This binder is a minibinder of 65 residues, and its target is the calcineurin-like phosphoesterase domain-containing protein from Pleosporaceae. The structures and the effects of the edits described here are plausible predictions from a structural model, and none has been tested by experiment.

Target sequence: MPLFTPQFQIVSDLHLETPLTTPQYTSFRLNFQANNLILLGDIGLVVNCRLFDFLRRTLEQNRGCRVFYILGNHEPYQTTYEQAHGLLRDFEQDAKEAFGGRFKFLCRDRYVVDKNITILCDGLGLAKTYSGASWFLDSYTM

Starting design: MPKLRLVSSRTKPVPYTSYRNGEERELEGPLTTERYRDEDGRTWVKLSLYRPDDDREPSQILFRL

Modelled complex:
């Protein structure tokens, strides 16, 4: 019986840094069920190395999939935007060797997913939200 | 950003998982799909998910087909 695998799963506003007393970086489990994961911002703070442990774990546990990261408002908290940008670019560079380039940081940038689909980050500012969400797209809905 | 002309817009309810307050809940929210045409005739699709448990701004993403 064939299984339908969505092309994209879009996840935003997880805020893994909350609650501050018991952050969720190591305990949160994402049920990732798509070929491409788009982390659409406000996932966690770049000053906490556990954000990058979460990203590595996601890539390790989902070997056939790509992960795209788009910055939100909260990632730079306790540092600067330039530092947050730099840390995500550094992680992307490290992922070229460690994960076959399956991690892409998108900032005013585009990435060709296949011959018919290009993801564009045009700097749309997502408003601050406190509710994480996950939703799916399949190829024929597009 | 290329100049885009809106061609169509459609809204339908879709399921999503909320992680608000550390709790997983299965909710529904309106997903608006807008199709645009650029100057070269390519189609762009903008998706906006409006979340009833968070009424501030939609989650949005843009694709080019």
């Amino acid at each position: 019986m064939p299984l339908f695998t969505p092309q994209f799963q879009i996840v935003s506003d997880l805020h893994l840094e909350t609650p501050l007393t018991t952050p969720q970086y190591t305990s949160f489990r994402l049920n990732f069920q798509a070929n491409n994961l788009i982390l659409l911002g406000d996932i966690g703070l770049v000053v906490n190395c556990r954000l990058f442990d979460f990203l590595r774990r996601t890539l390790e546990q989902n070997r056939g999939c790509r992960v795209f990261y788009i910055l939100g408002n909260h990632e730079p908290y306790q540092t600067t935007y330039e530092q947050a940008h730099g840390l995500l670019r550094d992680f992307e560079q490290d992922a070229k060797e460690a994960f076959g380039g399956r991690f892409k940081f998108l900032c005013r940038d585009r990435y060709v997913v296949d011959k018919n689909i290009t993801i564009l980050c045009d700097g749309l500012g997502l408003a601050k939200t406190y509710s994480g969400a996950s939703w799916f797209l399949d190829s024929y809905t597009m | 950003m290329p100049k885009l002309r809106l061609v169509s817009s459609r809204t339908k309810p879709v399921p999503y998982t909320s992680y608000r307050n550390g709790e997983e809940r299965e909710l529904e929210g309106p997903l608006t799909t807008e199709r645009y045409r650029d100057e070269d005739g390519r189609t762009w699709v903008k998706l906006s998910l409006y979340r009833p448990d968070d009424d501030r701004e939609p989650s949005q993403i843009l694709f080019r087909l």

The starting design laid two of its strands against the target. In the first, the backbones of Thr17 and Tyr19 hydrogen-bonded with those of the target's Ser134 and Gly132; in the fourth, the backbones of Leu62 and Arg64 did the same with Leu120 and Thr118. Between them, Leu31, Leu47 and Leu49 covered the target's Trp135, and Phe63 sat among Phe8, Ile117, Ile119, Leu137 and Met142. The binder's loops faced a more polar area around the target's Asp13 and Ser131. Each round edited the running best, and edits were kept only if the new design was predicted to improve on it.

## Round 1: positions 51 and 59

The edits were arginine 51 to lysine and serine 59 to lysine, both in loops. Arg51 formed a salt bridge with the target's Asp13, packed on Thr129 and Ala133, and hydrogen-bonded to the backbone of Ser131. Ser59 hydrogen-bonded to Ser12.

The pair was predicted to be beneficial, and both edits were carried forward. Lys51 kept only light contacts, but Lys59 gained salt bridges with Asp13 and Asp42 and packed on Leu40 and Gly41. A positive charge facing two acidic residues probably explains much of the gain.

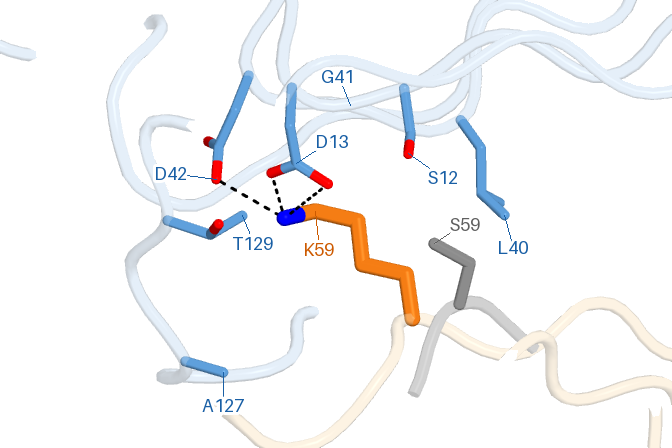
Serine 59 to lysine, with the old side chain in gray, the new one in orange and target residues including Ser12, Asp13, Leu40 and Asp42 in blue. Here and below, any dashes link polar atoms that lie close in one sampled model; a bond that most other predictions lack is treated as absent in the text.

## Round 2: positions 18 and 53

Here serine 18 became phenylalanine and aspartate 53 became asparagine. Ser18, in the first strand, lightly touched the target's Gly132, and Asp53 lightly touched Ser131.

The edited design is expected to be a much weaker binder, so the running best stood. Phe18 packed on Ser131, while Asn53 had no lasting contact. The binder also shifted, and Lys59 lost its packing on Asp13, Gly41 and Asp42. The bulk of Phe18 may have forced that shift.

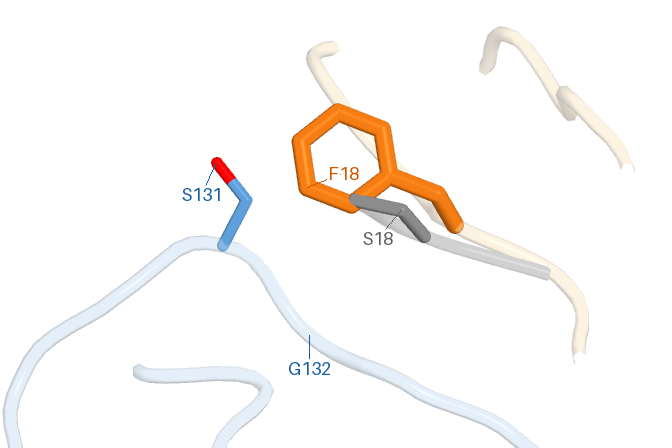
Serine 18 to phenylalanine, beside the target's Ser131 and Gly132.

## Round 3: positions 17, 57 and 64

Three edits came together: threonine 17 to phenylalanine, glutamate 57 to proline and arginine 64 to proline. Thr17 and Arg64 made backbone hydrogen bonds with the target's Ser134 and Thr118, and Arg64 also lay near the like-charged Arg110. Glu57 made slight contact with Ala127.

Predicted affinity was far lower, and the edits were dropped. The model could not place the edited residues reliably. Proline is a poor fit for a pairing strand, so position 64 may have suffered most, though the edits were not separated.

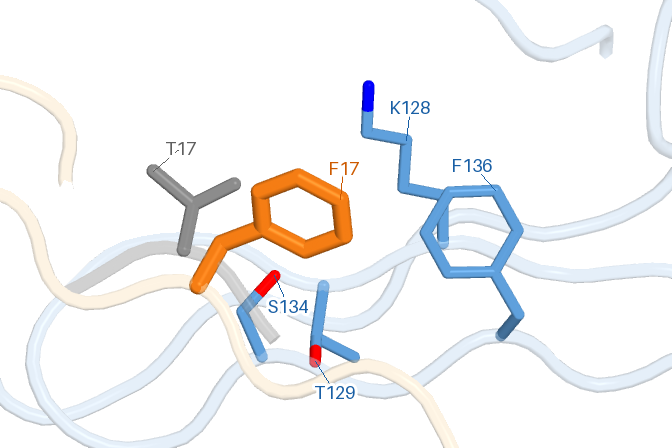
Threonine 17 to phenylalanine, with the target's Lys128, Thr129, Ser134 and Phe136.

## Round 4: positions 16, 19 and 65

This round changed tyrosine 16 to phenylalanine, tyrosine 19 to arginine and leucine 65 to lysine. Tyr16 packed on the target's Ala133. Tyr19 packed on Leu14, Phe28, Ala133 and Ser134, with a backbone hydrogen bond to Gly132. Leu65 grazed Asn116, Ile117 and Met142.

The trio was predicted to destabilize the complex badly, leaving the running best in place. No dependable arrangement emerged. A likely contributor is the charge of Arg19 in a pocket lined by Leu14 and Phe28.

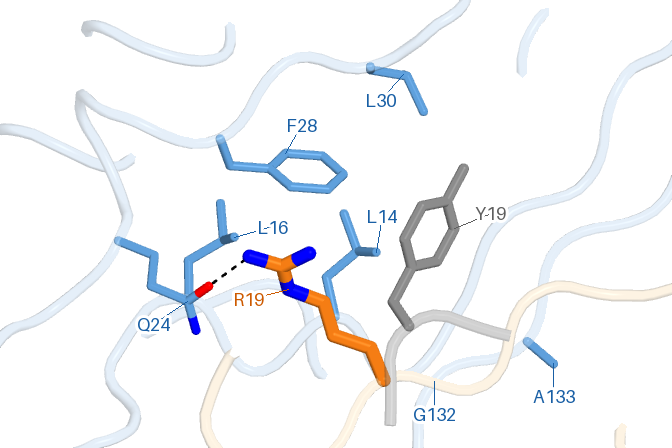
Tyrosine 19 to arginine, with target residues including Leu14, Phe28, Gly132 and Ala133.

## Round 5: positions 17, 35 and 64

The edits were threonine 17 to serine, arginine 35 to serine and arginine 64 to asparagine. Thr17 and Arg64 held their backbone hydrogen bonds to the target's Ser134 and Thr118, while the side chain of Arg35 hydrogen-bonded to the backbone of Met142.

This version is predicted to bind far more weakly, and it was set aside. Its interface was left unresolved. Serine is much shorter than arginine, so the link from position 35 to Met142 was probably lost.

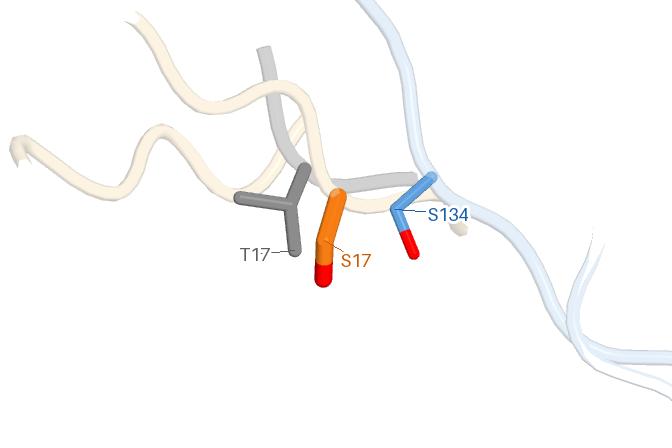
Threonine 17 to serine near the target's Ser134, with the variant laid onto the earlier design's pose.

## Round 6: positions 20, 47 and 54

Arginine 20 became aspartate, leucine 47 isoleucine and aspartate 54 arginine. Arg20 packed on the target's Ser131, Leu47 packed on Leu137, and Asp54 hydrogen-bonded to Thr129.

The result is expected to be a weaker binder, and the running best was retained. Ile47 still packed on Leu137, but Asp20 and Arg54 made only glancing contacts. The binder moved; Tyr16 and Lys51 gained packing on Trp135, while Lys59 lost its packing on Asp13, Gly41 and Asp42. Those losses may outweigh the gains.

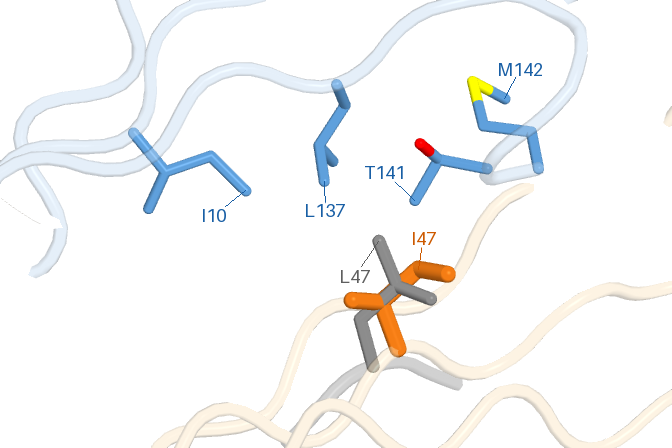
Leucine 47 to isoleucine, with the target's Ile10, Leu137, Thr141 and Met142.

## Round 7: positions 15, 16 and 56

The edits were proline 15 to isoleucine, tyrosine 16 to phenylalanine and arginine 56 to tyrosine. Pro15 brushed the target's Trp135 and Tyr16 packed on Ala133. Arg56 packed on Lys128 and Thr129 and hydrogen-bonded to the backbone of Lys128.

Together they were predicted to be strongly deleterious, and none was kept. The model gave no trustworthy placement. Replacing the long, charged Arg56 may have cost its hydrogen bond, but its share of the loss is unknown.

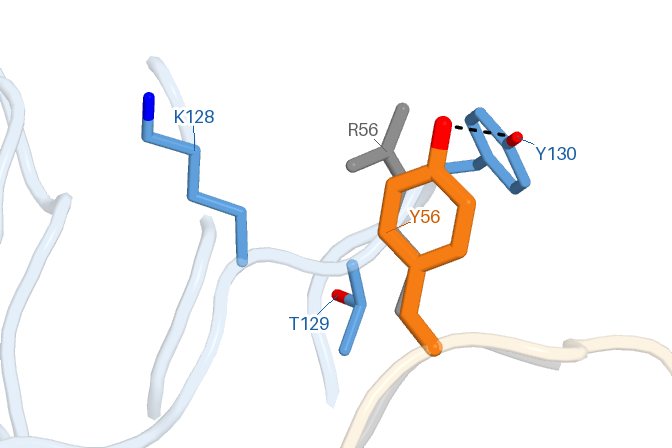
Arginine 56 to tyrosine, with the target's Lys128, Thr129 and Tyr130.

## Round 8: positions 49 and 64

Leucine 49 was changed to isoleucine and arginine 64 to alanine. Leu49 packed on the target's Trp135; Arg64 paired through its backbone with Thr118 and lay close to Arg110.

Predicted affinity was much lower, so the running best carried on unchanged. Ile49 reached Ile10 as well as Trp135, and Ala64 kept the backbone hydrogen bond. Yet the binder shifted and Lys59 again lost its packing on Asp13, Gly41 and Asp42, which may account for part of the drop.

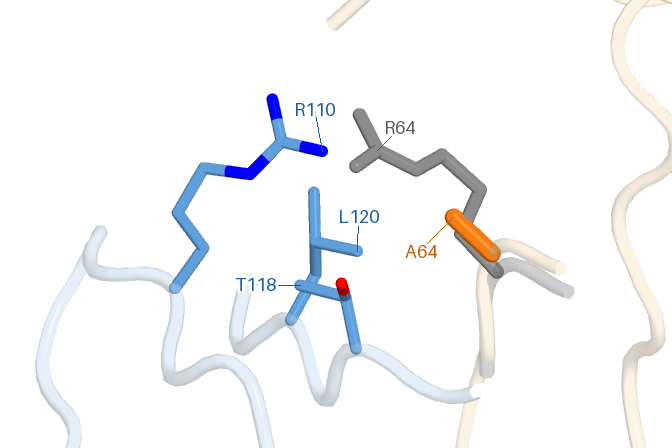
Arginine 64 to alanine, with the target's Arg110, Thr118 and Leu120.

## Round 9: positions 16, 20 and 35

This set was tyrosine 16 to glutamine, arginine 20 to methionine and arginine 35 to histidine. Tyr16 packed on the target's Ala133, Arg20 packed on Ser131, and the side chain of Arg35 hydrogen-bonded to the backbone of Met142.

The set is predicted to bind much more weakly, and was rejected. Met20 still packed on Ser131, but Gln16 and His35 made only faint contacts. Lys59 also lost Gly41 and Asp42. The shorter His35 probably could not replace arginine's hydrogen bond.

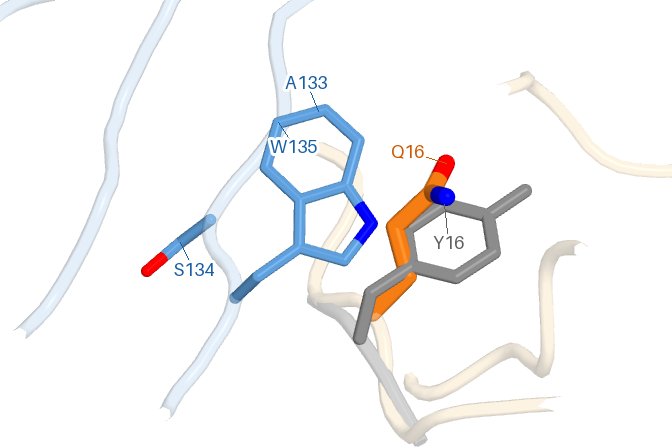
Tyrosine 16 to glutamine, with the target's Ala133, Ser134 and Trp135.

## Round 10: positions 49, 54 and 64

The edits were leucine 49 to isoleucine, aspartate 54 to alanine and arginine 64 to tryptophan. Leu49 packed on the target's Trp135, Asp54 hydrogen-bonded to Thr129, and Arg64 made its backbone bond to Thr118 beside Arg110.

The combination was predicted to destabilize the complex severely, and the running best did not change. Trp64 packed on Arg110 and Thr118 with its backbone bond intact, and Ile49 touched Ile10 and Trp135. Ala54, however, cannot make a side-chain hydrogen bond, and Lys59 lost Gly41 and Asp42; both may have contributed.

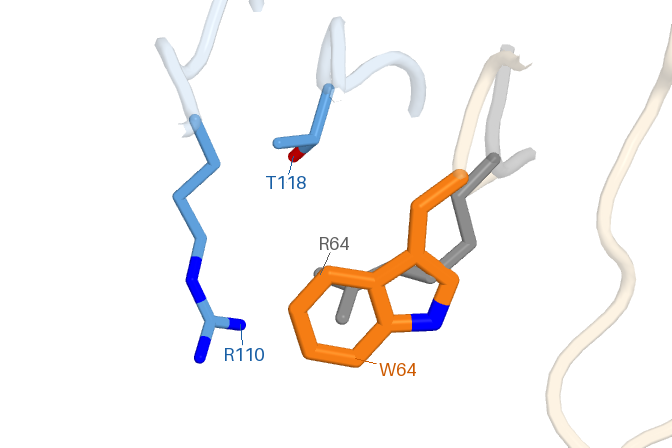
Arginine 64 to tryptophan, with the target's Arg110 and Thr118.

## Round 11: positions 18, 19 and 62

Serine 18 became tyrosine, tyrosine 19 glutamate and leucine 62 phenylalanine. Ser18 lightly touched the target's Gly132. Tyr19 packed on Leu14, Phe28, Ala133 and Ser134 and paired with Gly132, and Leu62 made a backbone hydrogen bond with Leu120.

This design is expected to be a far weaker binder, and its edits went no further. The interface could not be modelled with confidence. Glu19 would put a charge beside Leu14 and Phe28, a plausible part of the problem.

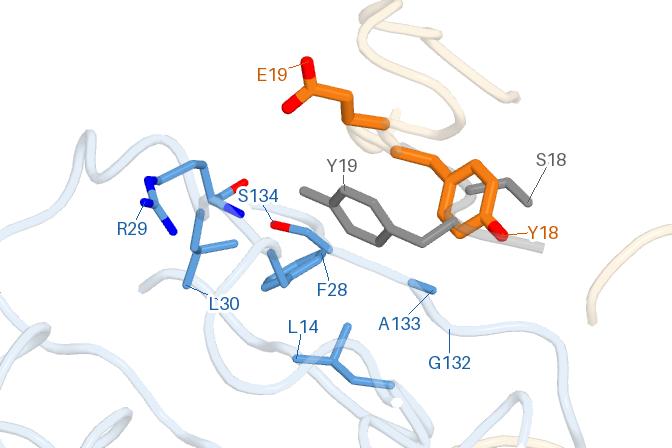
Tyrosine 19 to glutamate and serine 18 to tyrosine, near target residues including Leu14, Phe28, Gly132 and Ser134, with the variant laid onto the earlier design's pose.

## Round 12: positions 60, 62 and 65

The edits were glutamine 60 to threonine, leucine 62 to glutamate and leucine 65 to valine. Gln60 lightly touched the target's Leu40, Leu62 held its backbone bond to Leu120, and Leu65 made minor contact with Asn116, Ile117 and Met142.

The trio was predicted to stabilize the complex, and became part of the running best. Glu62 kept the backbone bond and packed on Leu120, despite lying near the like-charged Asp122. Elsewhere, Ile61 gained packing on Trp135, Arg64 on Leu120, and Asp54 a hydrogen bond to the backbone of Ser131. These gains may explain the improvement, but not which edit produced it.

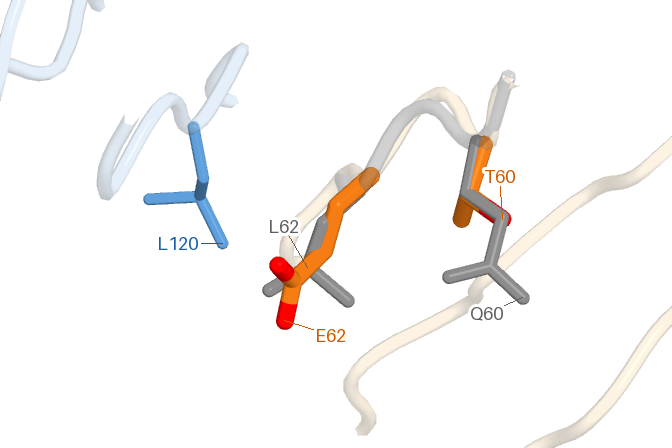
Leucine 62 to glutamate and glutamine 60 to threonine, with the target's Leu120.

## Round 13: positions 49 and 64

Leucine 49 was edited to isoleucine and arginine 64 to glutamate. Leu49 packed on the target's Trp135. Arg64 now packed on Leu120, besides its backbone bond to Thr118 and its place near Arg110.

Predicted affinity fell sharply, and the running best held. No reliable interface was found. Glu64 would carry a charge opposite to that of Arg110, so simple charge matching does not explain the result, and the contacts offer no clear alternative.

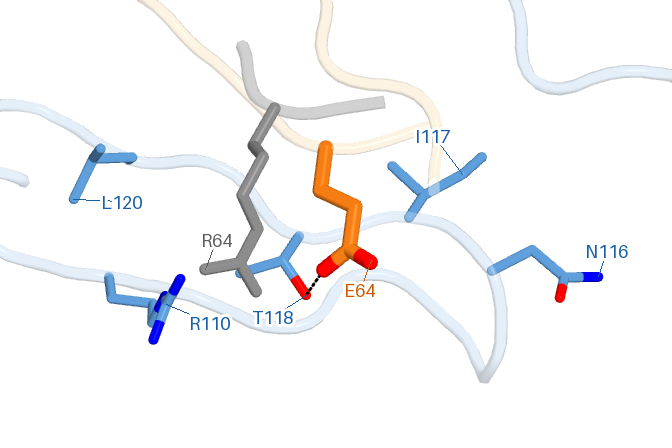
Arginine 64 to glutamate, with target residues including Arg110, Thr118 and Leu120.

## Round 14: positions 20, 49 and 56

Arginine 20 became threonine, leucine 49 glutamate and arginine 56 isoleucine. Arg20 hydrogen-bonded to the target's Ser131, Leu49 packed on Trp135, and Arg56 packed on Lys128, Thr129 and Tyr130.

The edits were predicted to be highly deleterious and were discarded. The model reached no firm placement. Glu49 would set a charge against the broad aromatic face of Trp135, a likely but unisolated cause.

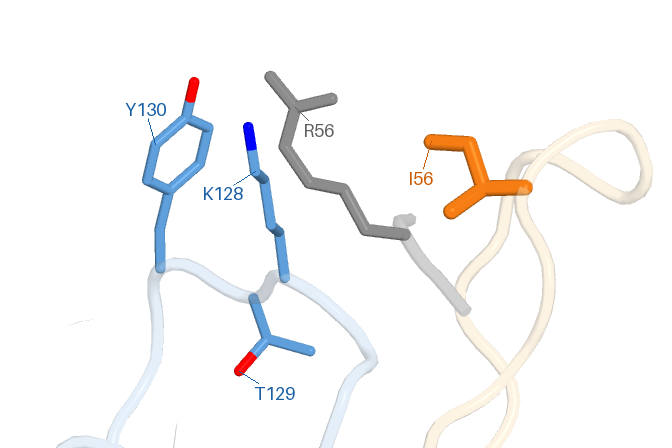
Arginine 56 to isoleucine near the target's Lys128, Thr129 and Tyr130, with the variant laid onto the earlier design's pose.

## Round 15: positions 31, 56 and 64

The edits were leucine 31 to valine, arginine 56 to phenylalanine and arginine 64 to lysine. Leu31 packed on the target's Trp135; Arg56 packed on Lys128, Thr129 and Tyr130; Arg64 paired with Thr118, packed on Leu120 and sat near Arg110.

The new version is predicted to bind far less tightly, so the running best remained. Its contacts could not be assigned. Two of the changes are conservative, and nothing in the model shows which edit did the harm.

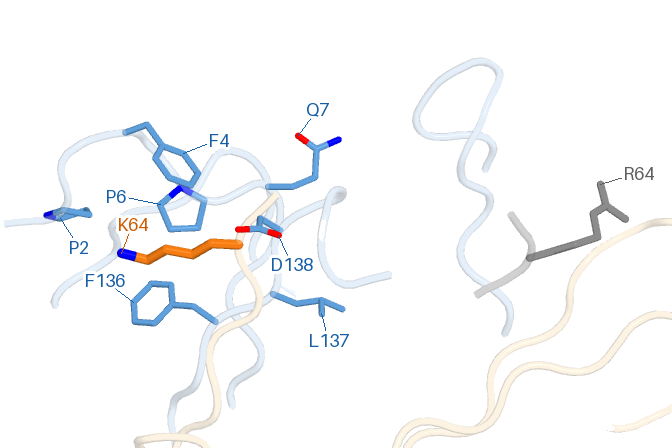
Arginine 64 to lysine, with target residues including Phe4, Phe136 and Leu137 and the variant laid onto the earlier design's pose.

## Round 16: positions 19, 44 and 61

This round combined tyrosine 19 to phenylalanine, tryptophan 44 to arginine and isoleucine 61 to valine. Tyr19 packed on the target's Leu14, Phe28, Gly132, Ala133 and Ser134, with its backbone bond to Gly132. Trp44 packed on Leu120, and Ile61 on Ile38, Leu40 and Trp135.

The design is predicted to bind more tightly, and all three edits were kept. Phe19 preserved every listed contact of Tyr19. Arg44 still packed on Leu120, though close to the like-charged Arg110, and Val61 added Ile10. Phe19 probably suits its largely nonpolar pocket, but the edits were not tested apart.

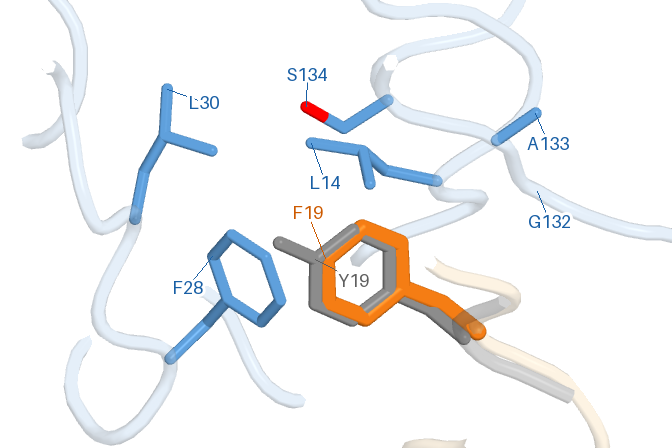
Tyrosine 19 to phenylalanine, with target residues including Leu14, Phe28, Gly132 and Ala133.

## The final design

The design from round 16 was the overall best, and is expected to be a much stronger binder than the starting design.

Final design: MPKLRLVSSRTKPVPYTSFRNGEERELEGPLTTERYRDEDGRTRVKLSLYKPDDDREPKTVEFRV

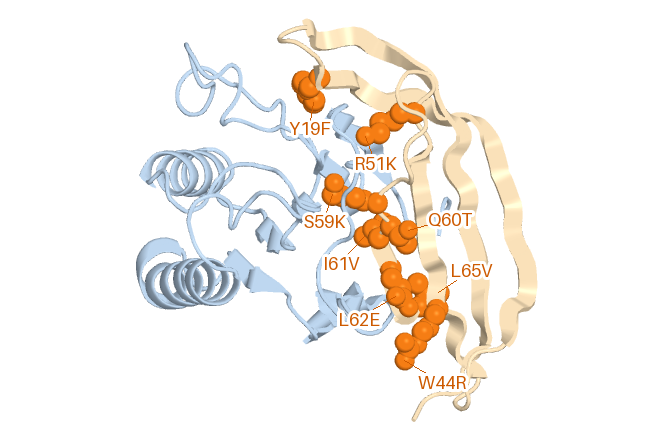
The whole final complex, with the target in pale blue, the binder in pale orange and the side chains that differ from the start as orange spheres.

## What this target wants from a binder

The predictions favor keeping both edge strands paired with the target: positions 17 and 19 against Ser134 and Gly132, and positions 62 and 64 against Leu120 and Thr118. Position 19 wants an aromatic side chain among Leu14, Phe28 and Ala133. Tyrosine and phenylalanine both served there, whereas the sets bringing in arginine or glutamate fared badly.

Trp135 favors a nonpolar cover from Leu31, Leu49 and Val61. Leu49 is best left alone, since every set that altered it failed, though always with other edits. Phe63, never edited, fills the greasy patch around Phe8, Ile119 and Leu137.

The acidic corner at Asp13 and Asp42 calls for a positive side chain, as Lys59 provides, and several weaker designs lost its contacts. Arg35 and Arg56 also appear worth keeping: each set replacing either one did poorly. The same is true of Arg64, where even lysine came with a large predicted loss, although no edit there was tried alone. Position 62, by contrast, accepted glutamate while its backbone bond held. Best avoided are charges in the pocket around position 19, bulky side chains at position 18 and proline in the pairing strands, with the caution that grouped edits leave each single effect uncertain.